Designing a minibinder for the HMA domain of rice HMA5

The surface covered by this binder consists of an exposed strand edge and the face of a neighbouring helix, with hydrophobic side chains between them and charged ones around the rim. It belongs to the HMA domain of the cation-transporting ATPase HMA5 from Oryza sativa subsp. japonica. All structures and binding outcomes described here are computed predictions, not measurements.

Target sequence: DKILLGLTGLHTERDVNVLHDILKKMIGLRQFDVNATVSEVEIIFDPEAVGLRSIVDAIETGSNGRL

Starting binder, 94 residues: GIYVMQSEKDGFEEVYMFIRFPKEEVNVTVGDDTTVVIRREGNRLTMTITHKGKTYTATVTFEEGEKIMINIKIPKKIRKIMRKVAKKIYKKLQ

Structure prediction before any mutation:
Amino acid sequence: DKILLGLTGLHTERDVNVLHDILKKMIGLRQFDVNATVSEVEIIFDPEAVGLRSIVDAIETGSNGRL
Amino acid sequence: GIYVMQSEKDGFEEVYMFIRFPKEEVNVTVGDDTTVVIRREGNRLTMTITHKGKTYTATVTFEEGEKIMINIKIPKKIRKIMRKVAKKIYKKLQ
């Protein structure tokens, strides 16, 4: 599955690094592409391995709600 | 905040917003042709997006917790306005 996430707190290189660290640890993500210019990340994932809510929760938890 | 756009069949897009349960009505205007109203009635939240005279509505009922997921299906052609809508909603909510 393919989704586009908008992260209203994603602005700086540090924000990108935080997001990258969170996502690279997730099982079931096949690919992700971060675009800080528009505060978005495109994610391709295996819906049988990981769900949309799990991705969102991981980002929220890993960033302390800042992204 | 986090919102998600996922393409659906037939030129539609599913938009998920993960928001804190608002304590009061949210009413935002984007440009001259788009409004969004989020209303709370008890434990039910209704989001209404009006764009160029067309209305898209979603309703969610929550039982516990501070954050809810509300999702709405919109035509792909208005996804750009949804970026602006999401930013204004999240600014108003916190």

The binder's first strand pairs with the target's edge: binder Gly1, Tyr3 and Met5 form backbone hydrogen bonds with target Thr8, Gly6 and Leu4, respectively. Between them, binder Ile2 rests against target Leu7, Val56 and Ile59, and binder Val4 against target Ile3, Leu5 and Leu52. Binder Tyr16, Phe18 and Met69 cover the target helix, while binder Lys67 and Arg83 form salt bridges with target Glu60 and Glu40. Each round changes the binder and is compared with the baseline, the best design so far.

Round 1 makes I49L, and the predicted effect is neutral. Neither isomer keeps a contact with the target from this position in the binder's fifth strand, and the starting design remains the baseline.

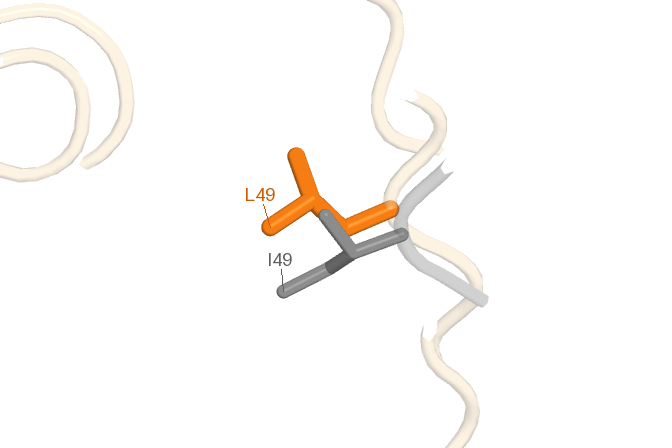
I49L, with the old side chain gray and the new one orange; target residues, blue in the close-ups, are too distant to appear here. Throughout, dashed lines are the polar contacts of just the one model drawn; a bond that most other predictions lack is treated as absent in the text.

Round 2 combines Q6K and I19L, with a positive predicted effect. In the first strand, binder Gln6 lies against target Ile3; lysine preserves that contact and adds a salt bridge to target Asp1. Binder position 19, in the second strand, has no lasting target contact before or after, while binder Lys67 gains packing against target Glu60. The new charge pair is a plausible explanation, but the two changes cannot be credited separately. Both enter the baseline.

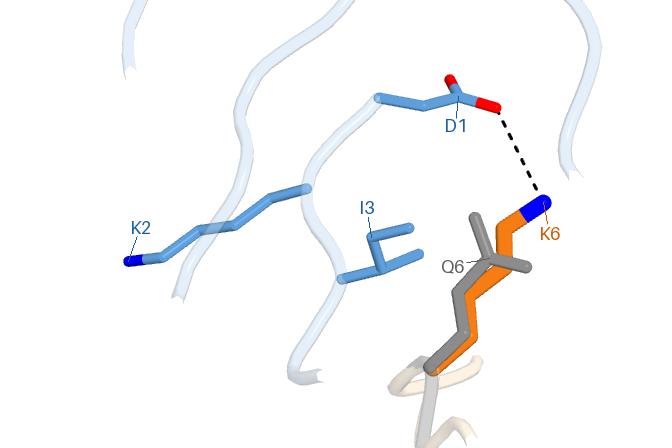
Q6K beside target Asp1, Lys2 and Ile3.

In round 3, T50N has no appreciable predicted effect. It exchanges small polar residues in the fifth strand, neither of which engages the target, and is not kept.

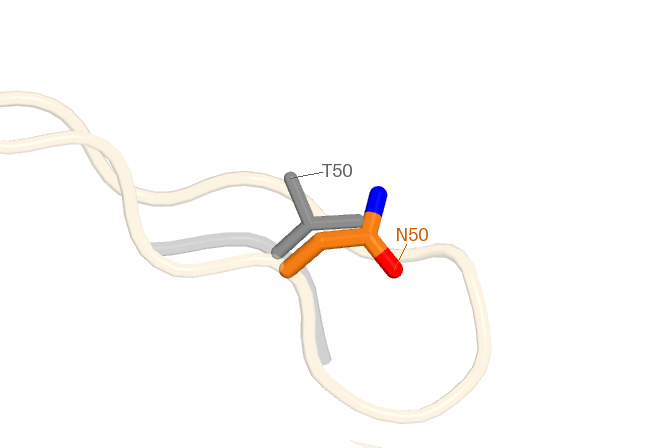
T50N, with no target residue near enough to be drawn.

Round 4 introduces S7P, whose predicted effect is neutral. Binder Ser7, in the first strand, has no steady partner, and proline only grazes target Lys2. Binder Ile2 loses a contact with target Leu5. Proline often disrupts strands, but here it may be tolerated because it lies beyond the segment paired with the target. The baseline stands.

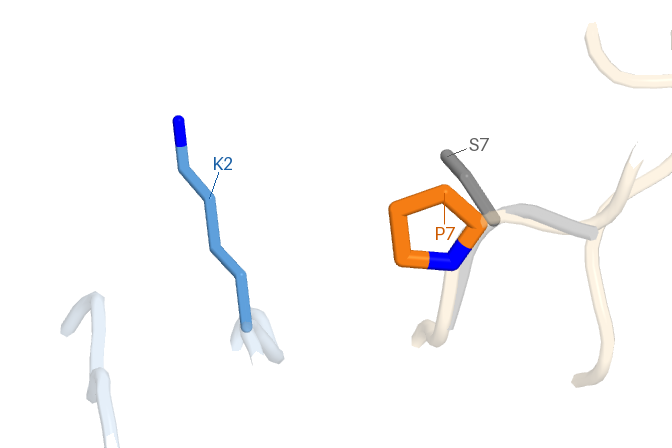
S7P beside target Lys2.

For Y16I, in round 5, the predicted effect is again neutral. Binder Tyr16 reaches from the second strand to target Leu52, which the smaller isoleucine scarcely meets. Binder Tyr3 and Met5 gain packing against target Thr8 and Leu4, while binder Lys6 loses its salt bridge. These gains and losses may offset one another, and tyrosine stays.

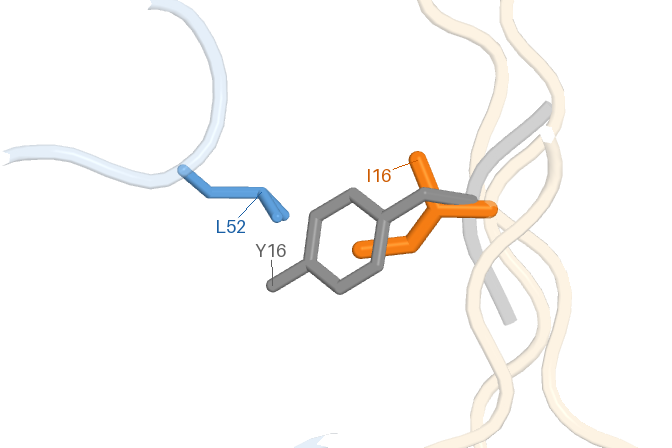
Y16I beside target Leu52.

Round 6 pairs G1H with M5W, and the predicted effect is strongly negative. Histidine, at the binder's N terminus, retains the hydrogen bonds to target Thr8 and adds a backbone bond to target Leu67. Tryptophan retains the backbone bond to target Leu4 and also leans on that residue. The contacts do not explain the loss, and neither change can be blamed alone. Both are dropped.

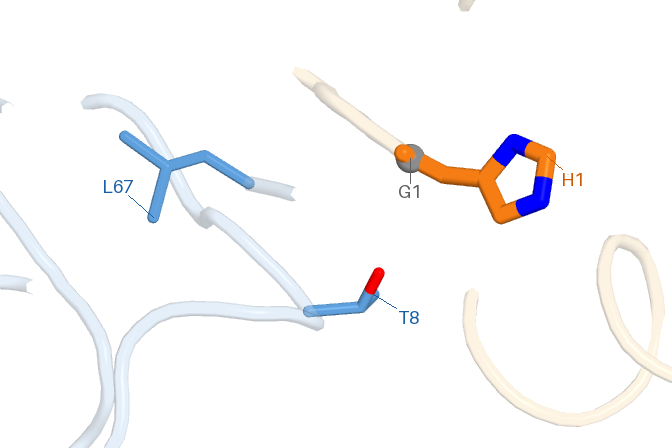
G1H with target Thr8 and Leu67.

Round 7 brings M69I and R83M, for a neutral predicted effect. In the seventh strand, isoleucine sits more fully against target Arg53 than binder Met69 does. In the binder's helix, replacing Arg83 trades the salt bridge with target Glu40 for packing against target Gly6, Thr8 and Ser39. Other contacts shift in both directions. The bridge appears replaceable in this combination, but the baseline is unchanged.

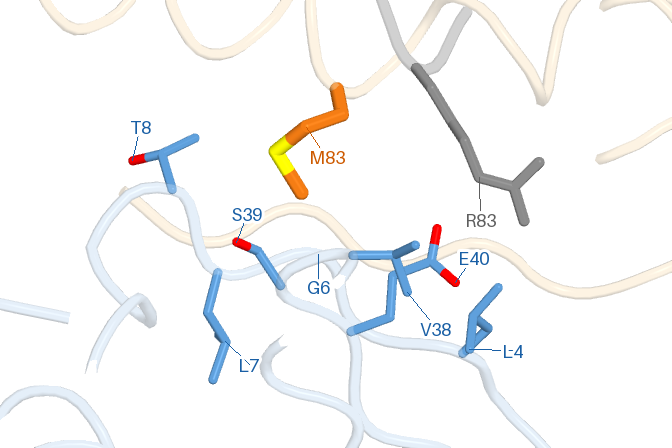
R83M among target residues including Gly6, Thr8, Ser39 and Glu40.

The change in round 8, K6F, has a negative predicted effect. Phenylalanine keeps the contact with target Ile3 and adds one with target Lys2, but cannot form a salt bridge with target Asp1. Binder Ile2 also loses target Leu5. A flexible cation probably suits this charged edge better than an aromatic ring, although round 5 loses the same bridge without a net cost. Lysine stays.

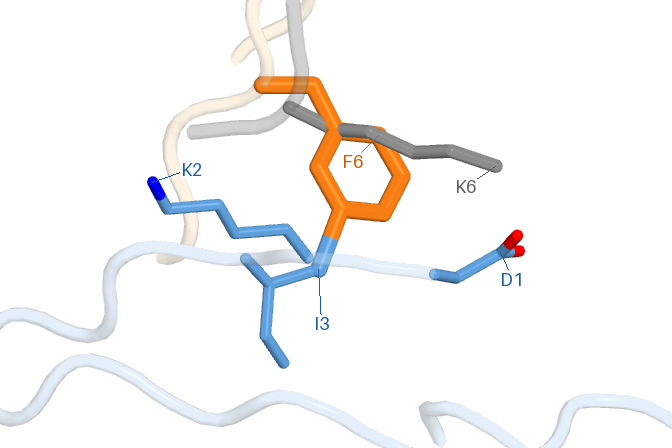
K6F beside target Asp1, Lys2 and Ile3.

Round 9 tests G1W alone, and the predicted effect is strongly negative. Tryptophan lies against target Thr8, but glycine's hydrogen bonds to that residue disappear, and a new bond from binder Tyr3 to target Glu40 does not compensate. Since histidine keeps those bonds in round 6 and that design also suffers, the shared difficulty may be fitting a side chain here. Glycine is retained.

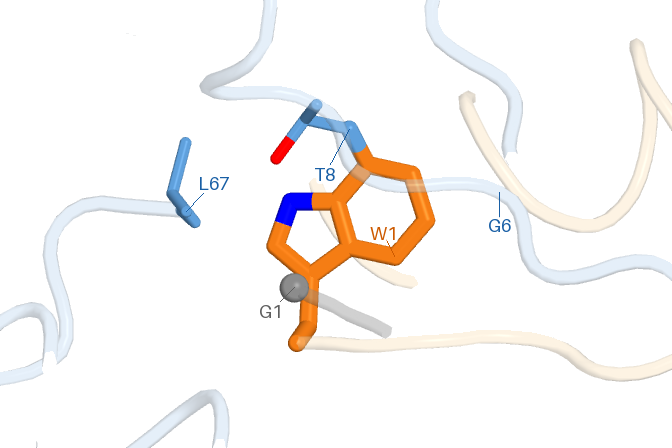
G1W with target Gly6, Thr8 and Leu67.

In round 10, Y3S and K67Y together give a strongly negative predicted effect. Serine preserves the backbone bond to target Gly6 but lacks the packing that binder Tyr3 supplies there. In a binder loop, Lys67 pairs with target Asp57 and Glu60 in the baseline; tyrosine still touches Glu60 but offers only a hydrogen bond in place of those salt bridges. Either loss could matter, and neither change is kept.

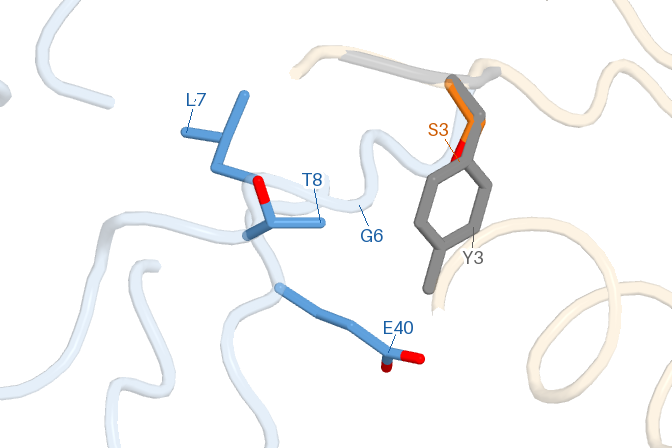
Y3S with target Gly6, Leu7, Thr8 and Glu40.

Round 11 combines M5R and K67A; its predicted effect is also strongly negative. Arginine maintains the backbone bond to target Leu4, adds packing there and forms a salt bridge with target Glu40. Alanine gives up the bridges to target Asp57 and Glu60 and merely brushes target Arg53. Leaving that acidic patch unpartnered may be costly, though the arginine could also contribute. Both changes are discarded.

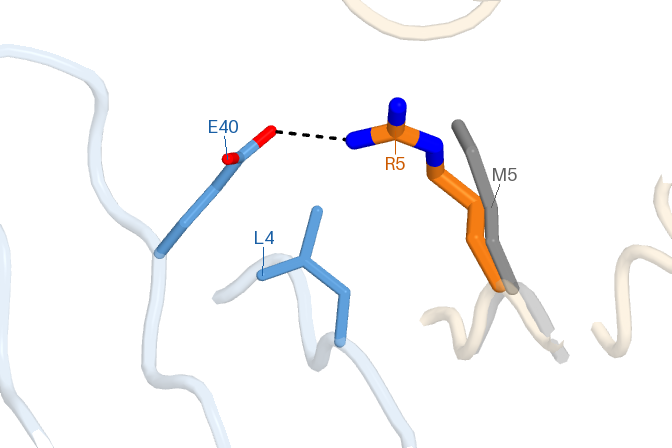
M5R beside target Leu4 and Glu40.

With V4W and M69Y in round 12, the predicted effect is negative. Tryptophan keeps valine's hydrophobic partners and extends to target Val56, while tyrosine makes fuller contact with target Arg53. However, binder Lys6 loses both target Asp1 and Ile3, and binder Ile2 loses target Leu5. The added bulk may unsettle the neighbouring contacts, but its source is not isolated. The baseline holds.

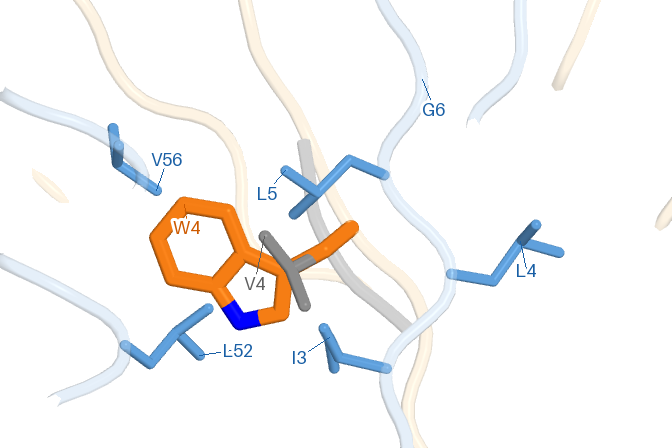
V4W among target residues including Ile3, Leu5, Leu52 and Val56.

Round 13 makes F18L and N43D, with essentially no predicted effect. Binder Phe18, in the second strand, covers target Leu52 and Val56; leucine meets target Val56 and Glu60 instead. Binder Met69 now reaches target Leu52 and Val56, perhaps compensating for the missing ring. Binder loop position 43 has no stable target contact in either form. Neither change carries forward.

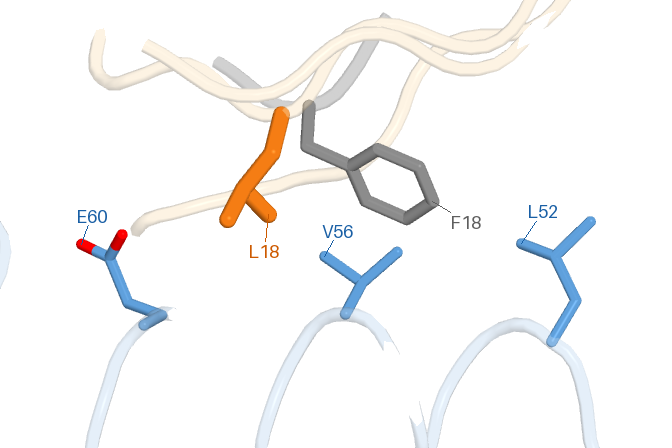
F18L with target Leu52, Val56 and Glu60.

Round 14 joins G1V to M5S, and the predicted effect is strongly negative. Valine loses the hydrogen bonds to target Thr8 and only skims target Gly6 and Leu7. Serine loses the backbone bond to target Leu4, and binder Ile2 parts from target Ile59. The strand pairing thus frays at both ends, suggesting that side chains matter even where the main contacts use the backbone. The changes, whose shares are unknown, are both dropped.

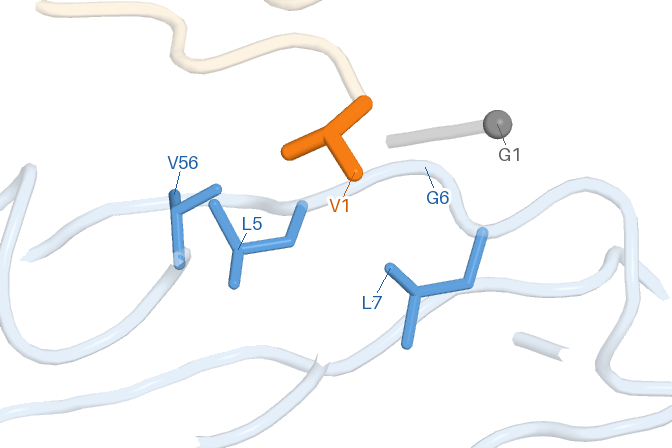
G1V, with the old binder laid onto the new pose, near target Leu5, Gly6, Leu7 and Val56.

In round 15, V4M is neutral in its predicted effect. Like valine, methionine nestles against target Ile3, Leu5 and Leu52, so a flexible aliphatic side chain seems acceptable. Binder Lys6 loses its contacts, while binder Tyr3 and Lys87 gain packing against target Thr8. Valine remains in the baseline.

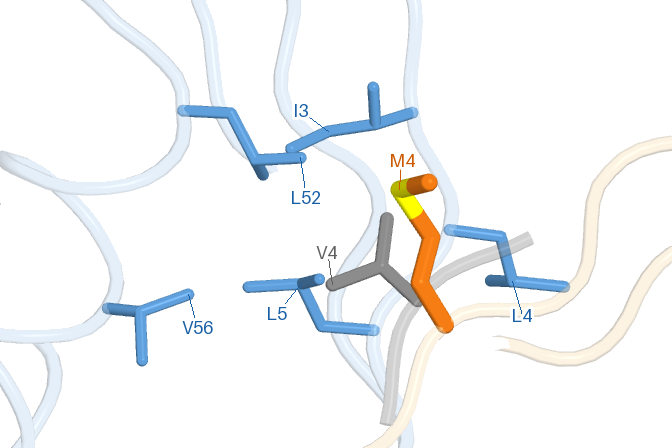
V4M among target residues including Ile3, Leu5 and Leu52.

Round 16 tests Y3N, which has a strongly negative predicted effect. Asparagine keeps both the backbone bond and the packing with target Gly6, so the contacts alone do not account for the result. One inference, consistent with serine in round 10, is that a broad ring covers the surface left open by the target's glycine better than a small polar group can. Tyrosine stays.

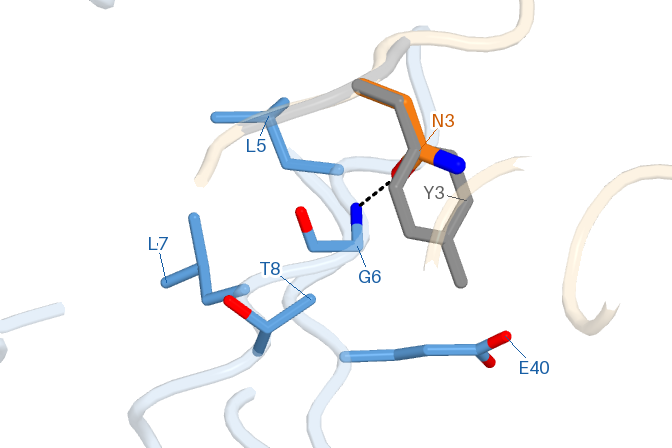
Y3N with target Leu5, Gly6, Leu7, Thr8 and Glu40.

Round 17 introduces E14N, and the predicted effect is positive. Neither residue holds a contact with the target from this second-strand position, although binder Arg83 gains packing against target Val38. Removing a negative charge might alter the electrostatics or the binder's own sheet, but no direct contact establishes a cause. E14N joins the baseline.

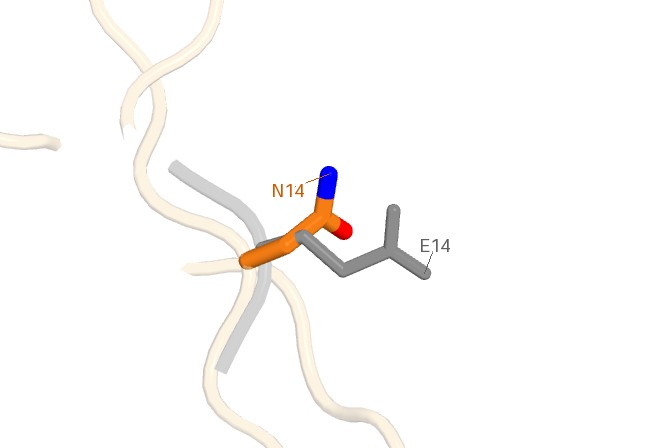
E14N, with no target residue close enough to be shown.

For V4W with K6D, in round 18, the predicted effect is strongly negative. The binder shifts, and its strand pairing slips by one residue: binder Trp4 and Asp6 now make backbone bonds to target Gly6 and Leu4, the former partners of binder Tyr3 and Met5. Tryptophan leaves valine's hydrophobic site for target Leu4, Gly6 and Glu40. The bridge to target Asp1 vanishes, and binder Ile2 and Tyr16 lose target Ile59 and Leu52. Bulk and charge repulsion may both contribute, and neither change is kept.

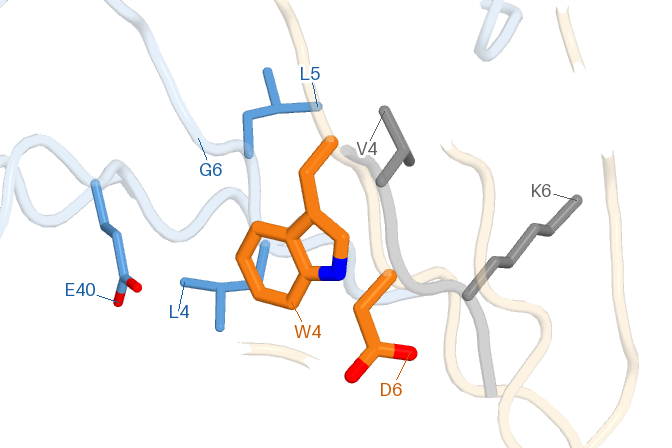
V4W and K6D, with the old binder laid onto the new pose, near target Leu4, Leu5, Gly6 and Glu40.

Round 19 makes K67I, with a negative predicted effect. Isoleucine still lies against target Glu60, and its backbone forms a hydrogen bond to target Arg53, but the salt bridges to target Asp57 and Glu60 are gone. Binder Arg83 also loses target Val38. This single change supports the inference, consistent with rounds 10 and 11, that the acidic patch prefers a positive partner. Lysine is retained.

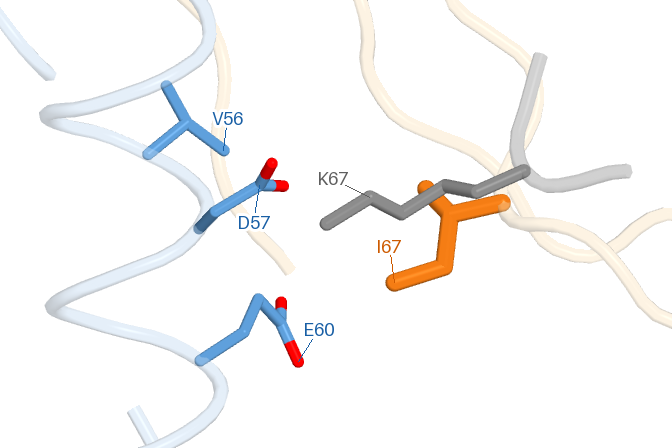
K67I beside target Val56, Asp57 and Glu60.

The best design overall is that of round 17, which carries Q6K, I19L and E14N. It fares far better than the starting design in the predictions, and its interface is modelled with confidence.

Final binder: GIYVMKSEKDGFENVYMFLRFPKEEVNVTVGDDTTVVIRREGNRLTMTITHKGKTYTATVTFEEGEKIMINIKIPKKIRKIMRKVAKKIYKKLQ

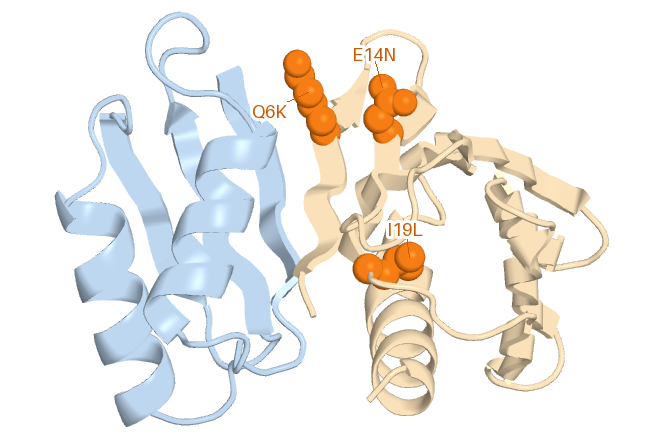
The whole final complex, with the target pale blue, the binder pale orange and the side chains changed by Q6K, E14N and I19L as orange spheres.

Against this target, the predictions favor a binder strand held in register with target Leu4, Gly6 and Thr8. Along that strand they prefer glycine at position 1, tyrosine over a small polar residue at 3, and a moderate hydrophobic side chain, valine or methionine, at 4. Binder Ile2 adds hydrophobic packing, though it is never varied. Binder Met5 is the cautious choice, since its replacements appear only in paired changes, all unfavorable. At the rim, the predictions favor lysine at binder position 6, facing target Asp1, and at 67, facing target Asp57 and Glu60. Outside the direct contacts, they prefer asparagine to glutamate at binder position 14.

Binder positions 16, 18 and 69 cover the target helix and tolerate the aliphatic replacements tried, as does position 83 beside the target's strands. The changes to avoid are those that add bulk at binder position 1, shrink the residue at 3 or remove the positive charge at 6 or 67. Tryptophan at binder position 4 is also suspect, because both designs containing it are predicted to fare worse.